User: A tyrosine stands out from a helix on my target, a bacterial guanylate cyclase domain-containing protein, and my 69-residue minibinder is designed to sit against it.

Target sequence: MESLTKLYGVSLIISEKVLDNLSHPEQYQIRFLDRVVVKGKKQPISIFEVLDGETDAVREMKLQTQLDFARGIEHYLHHELRAAKICFYQVLAVNPEDKTAALYLERVNHLIEKGVPENWSGAWTLTQKGGYNNVRSSLCGCRTAG

Starting binder: QTRKERYRKEIERKKAQAERDYNKYKKRYEATGDELDKKRMEILTELYDVYKKALDNDDEDEMRELLLN

How do they fit together?

Model: Every structure and binding effect here is computed, and none of these binders has been made or tested. The tyrosine is the target's Y89. The binder's second helix runs past it, from target I86 to the loop holding P96 and E97, while the third helix lies by target R82. Each candidate is compared with the parent sequence, the best design so far.

User: What does R40Y do to the binder?

Model: It is predicted to diminish binding sharply. R40, on the second helix, hydrogen-bonds to the backbone of target V94 and rests against P96. With tyrosine, no reliable binding arrangement emerges, perhaps because a rigid ring cannot reproduce arginine's flexible reach.

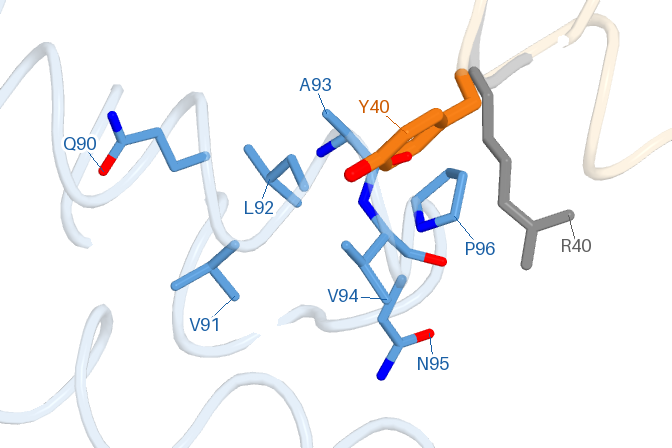
R40Y overlaid on the parent pose near target V94 and P96, with the old side chain gray, the new one orange and target residues blue. These views use one predicted model apiece and draw its polar contacts as dashes; some don't hold up in repeat predictions, and the text doesn't count them.

User: And Y51I?

Model: That candidate is a much poorer predicted binder. Y51, further along the second helix, lies against target I86, which isoleucine only grazes. Binder E62 also loses contact with target R82, and binder E65 with target E80. The shorter side chain probably leaves this end undersupported.

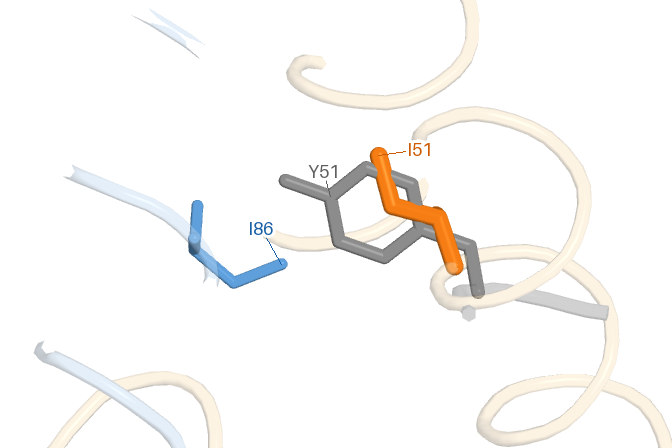
Y51I beside target I86.

User: How does E65P fare?

Model: The calculation strongly disfavors it. E65, in the third helix, touches target E80, forms a salt bridge with R82 and hydrogen-bonds to the L81 backbone. Proline offers neither polar interaction and may distort the helix. The model cannot place this candidate dependably.

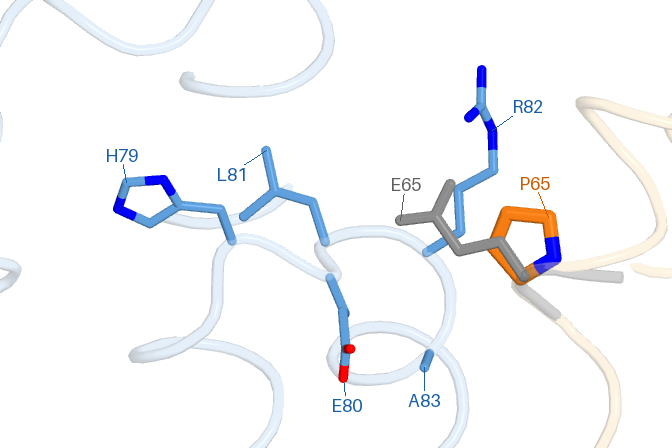
E65P overlaid on the parent pose near target E80, L81 and R82.

User: What about L47Y together with L66F?

Model: The pair is predicted to diminish binding greatly. L47, on the second helix, meets target Y89, and L66, on the third, meets R82 and I86. With both rings present, the docking becomes uncertain. Crowding is plausible, but neither mutation can be singled out.

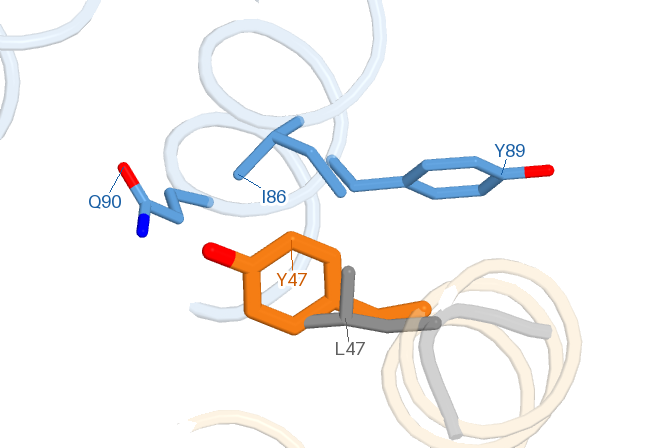
L47Y overlaid on the parent pose near target I86, Y89 and Q90.

User: Suppose L47F is paired with Y51H.

Model: This is a far poorer predicted binder, with no trustworthy pose. The mutations enlarge the side chain against target Y89 and put a smaller, more polar ring against I86. Either could upset the hydrophobic fit.

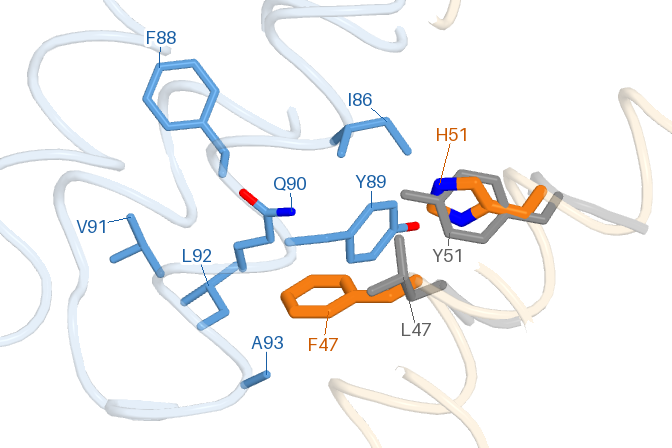
L47F and Y51H overlaid on the parent pose near target I86 and Y89.

User: What happens with E46D?

Model: It is heavily disfavored by the calculation. E46, on the second helix, both leans on target Y89 and hydrogen-bonds to it, whereas the aspartate candidate finds no convincing placement. The charge is unchanged, so the missing methylene suggests that reach matters.

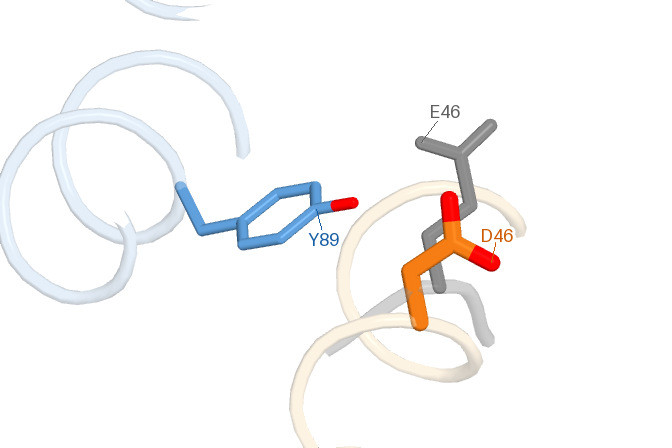
E46D beside target Y89.

User: And L66I?

Model: Predicted binding falls steeply. Leucine fits against target R82 and I86, but its isomer leaves the complex poorly defined. Isoleucine branches closer to the backbone, so shape seems to count as well as hydrophobicity.

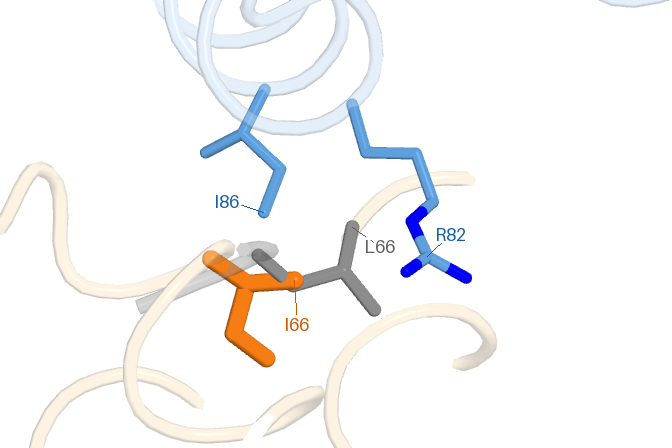
L66I beside target R82 and I86.

User: How about I43V?

Model: It is predicted to boost binding, and this candidate becomes the parent sequence. Valine keeps isoleucine's contacts from the second helix to target L92 and A93. Elsewhere, binder L36 gains contact with target M61, while binder E65 loses its packing against target E80. A smaller side chain may let the helix settle more comfortably.

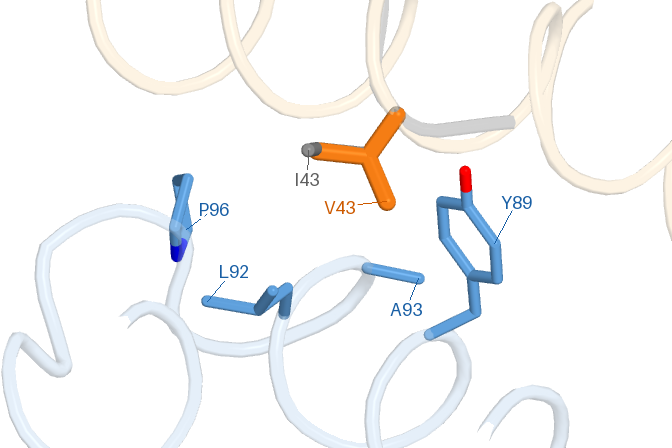
I43V among target Y89, L92, A93 and P96.

User: What do E12K and D56E do together?

Model: They give a better predicted binder, and both carry forward. Position 12 is on the first helix and 56 on the second. Neither touches the target consistently before or after, so contacts explain neither the gain nor which mutation supplies it.

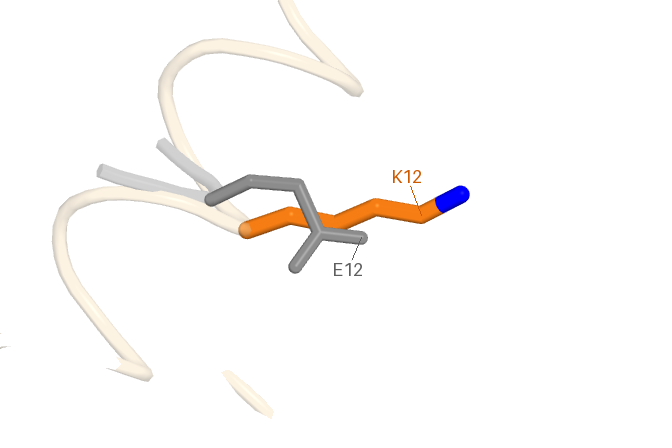
E12K, with no target residue near enough to be drawn.

User: How does E65L compare with that parent sequence?

Model: The calculation disfavors it by a wide margin and settles on no clear pose. Leucine suits a helix but cannot make glutamate's salt bridge to target R82 or its hydrogen bonds to the L81 and R82 backbone. Taken with the proline result, this points to the carboxylate as important.

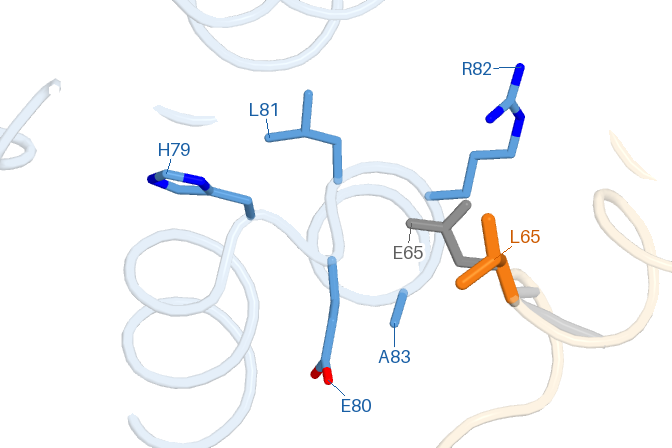
E65L overlaid on the parent pose near target L81 and R82.

User: And N57R?

Model: It is a much poorer predicted binder. N57, on the second helix, has no lasting target contact, yet arginine there leaves the docking unresolved. The contacts offer no explanation.

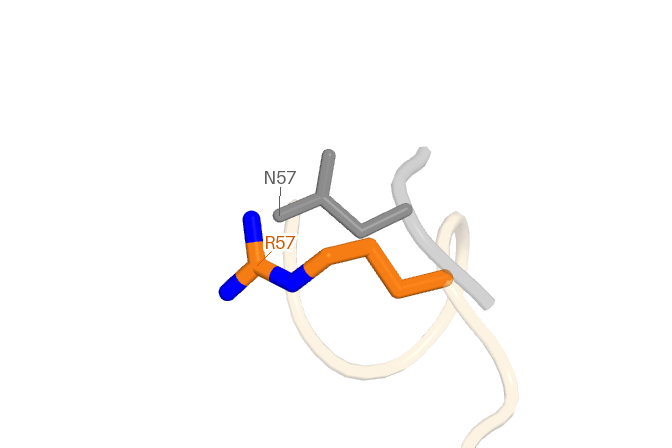
N57R, with no target residue within drawing range.

User: What does E46D do in the current parent sequence?

Model: Again it is predicted to diminish binding sharply. Glutamate still holds target Y89, and aspartate still yields no credible complex. The mutations adopted since apparently do not relax the need for length.

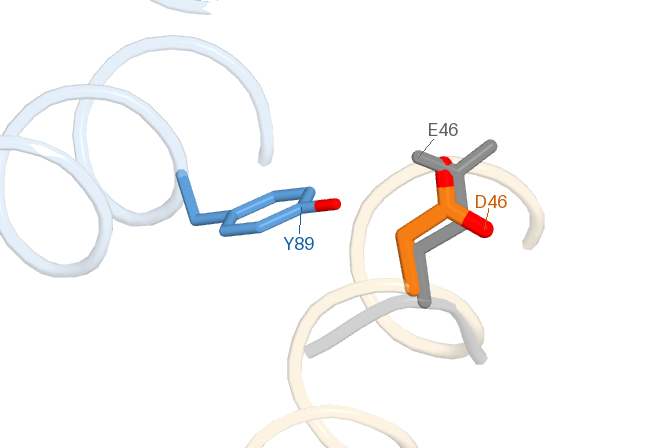
E46D overlaid on the parent pose beside target Y89.

User: What about E46V with L66W?

Model: That combination is strongly disfavored by the calculation, and its placement is uncertain. Valine cannot hydrogen-bond to target Y89, and tryptophan adds considerable bulk where leucine meets R82 and I86. Either or both could be responsible.

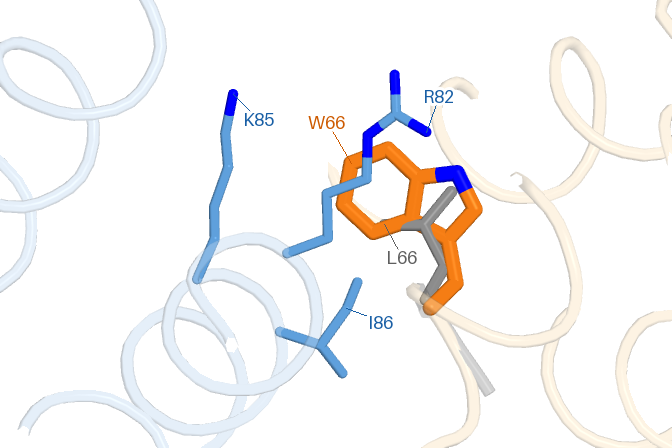
L66W beside target R82, K85 and I86.

User: And R40H with E46D?

Model: The result is a far poorer predicted binder with no dependable pose. Both mutations shorten a hydrogen-bonding side chain, one facing the target's V94 backbone and the other its Y89. E46D alone already causes a large predicted loss, so histidine's own effect is unknown.

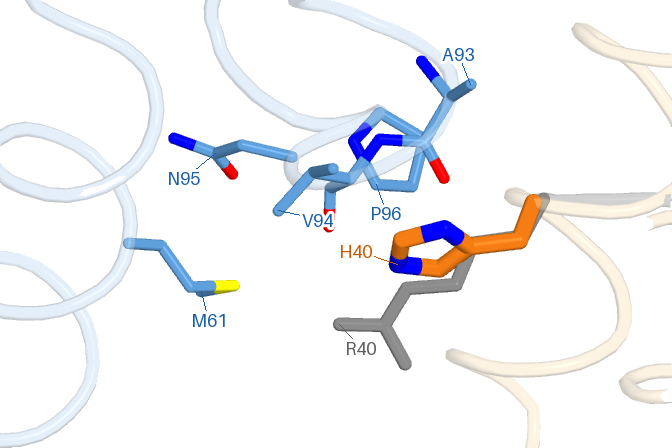
R40H overlaid on the parent pose near target V94 and P96.

User: How does D21R fare?

Model: The calculation favors it, so it joins the parent sequence. D21, on the first helix, makes no stable target contact, whereas arginine hydrogen-bonds to target Q90. Its length probably bridges a gap that aspartate cannot, bringing this helix into the interface.

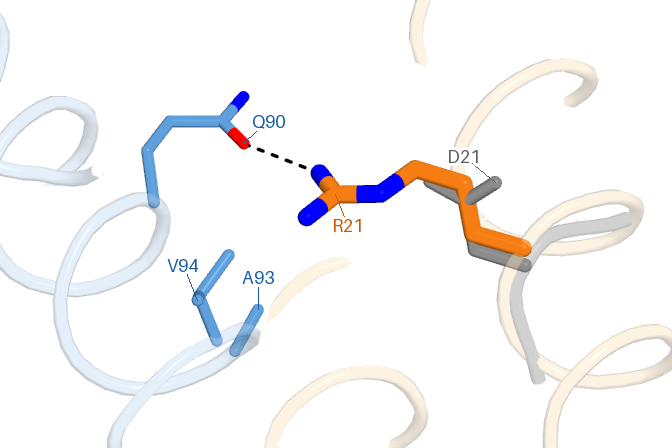
D21R near target Q90, A93 and V94.

User: What does L47F do by itself?

Model: It is predicted to diminish binding greatly. Leucine nestles against target Y89, but phenylalanine gives no well-defined complex. Every candidate with a ring here fares badly, which suggests limited room, and this one shows that the ring alone is enough.

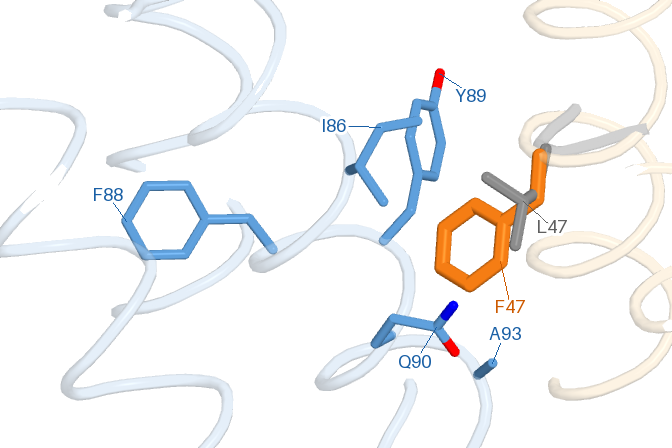
L47F overlaid on the parent pose near target I86, Y89 and A93.

User: And E62T?

Model: That is a much poorer predicted binder. At this third-helix position, glutamate and threonine both only brush target R82, so direct contacts do not account for the drop. Lost charge attraction or threonine's weaker helix preference might contribute.

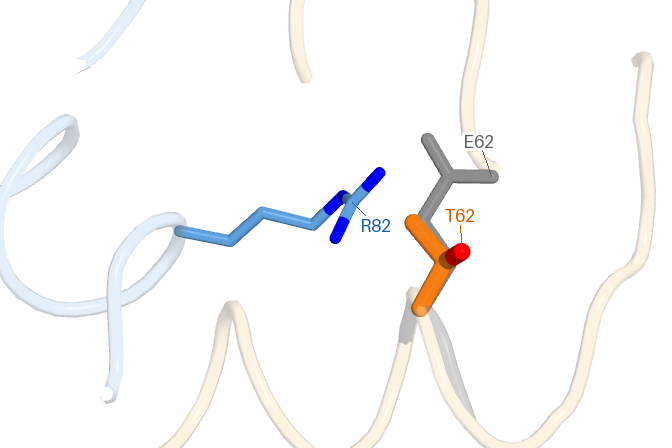
E62T beside target R82, with the old binder overlaid on the new pose.

User: What about A31K with L36K?

Model: The calculation disfavors the pair. Position 31, on the first helix, has no persistent target contact either way. L36, on the second, touches target M61, P96 and E97. Lysine keeps only the E97 contact and adds a salt bridge there, while binder V43 gains contact with target Y89. The lost hydrophobic packing may outweigh these gains, though A31K could also contribute.

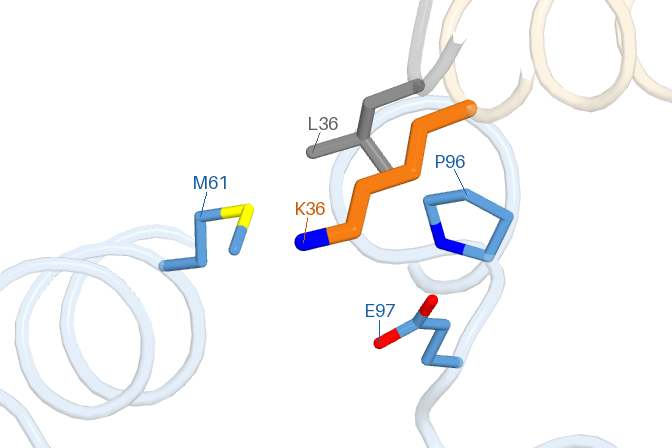
L36K near target M61, P96 and E97.

User: Which design comes out best overall?

Model: The one carrying I43V, E12K, D56E and D21R. It is a far better predicted binder than the start, with a confidently modelled interface.

Final binder: QTRKERYRKEIKRKKAQAERRYNKYKKRYEATGDELDKKRMEVLTELYDVYKKALENDDEDEMRELLLN

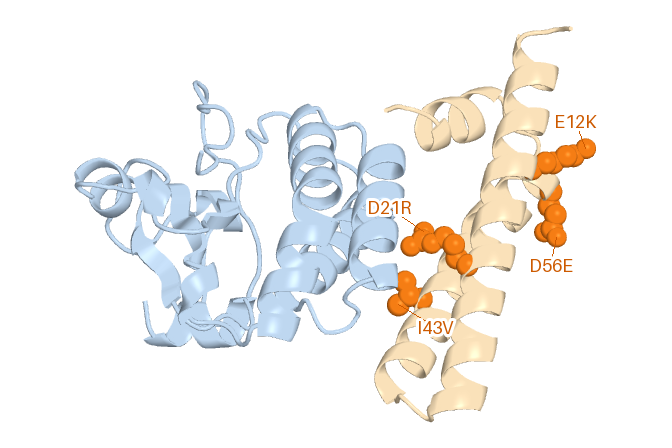
The final complex, with the target pale blue, the binder pale orange and side chains that differ from the start as orange spheres.

User: So what does this target want from a binder?

Model: The predictions favor closely fitted hydrophobic side chains along the target helix. That means binder L47 against target Y89, Y51 against I86, L66 against R82 and I86, and a compact V43 against L92 and A93. Binder L36 covers target M61 and P96, with less certain evidence for leucine. Binder L44 and V50 add packing, but are never varied.

Around that core, the predictions favor long polar side chains: binder E46 for target Y89, E65 for R82, R40 for the V94 backbone and R21 for Q90. Binder K39, also unvaried, pairs with target E97.

They argue against rings at binder position 47, tyrosine at 40, isoleucine at 51 or 66, a shorter acid at 46 and removing the carboxylate at 65. They also favor keeping binder N57 and E62 over arginine and threonine, so a position with little target contact is not necessarily free to change.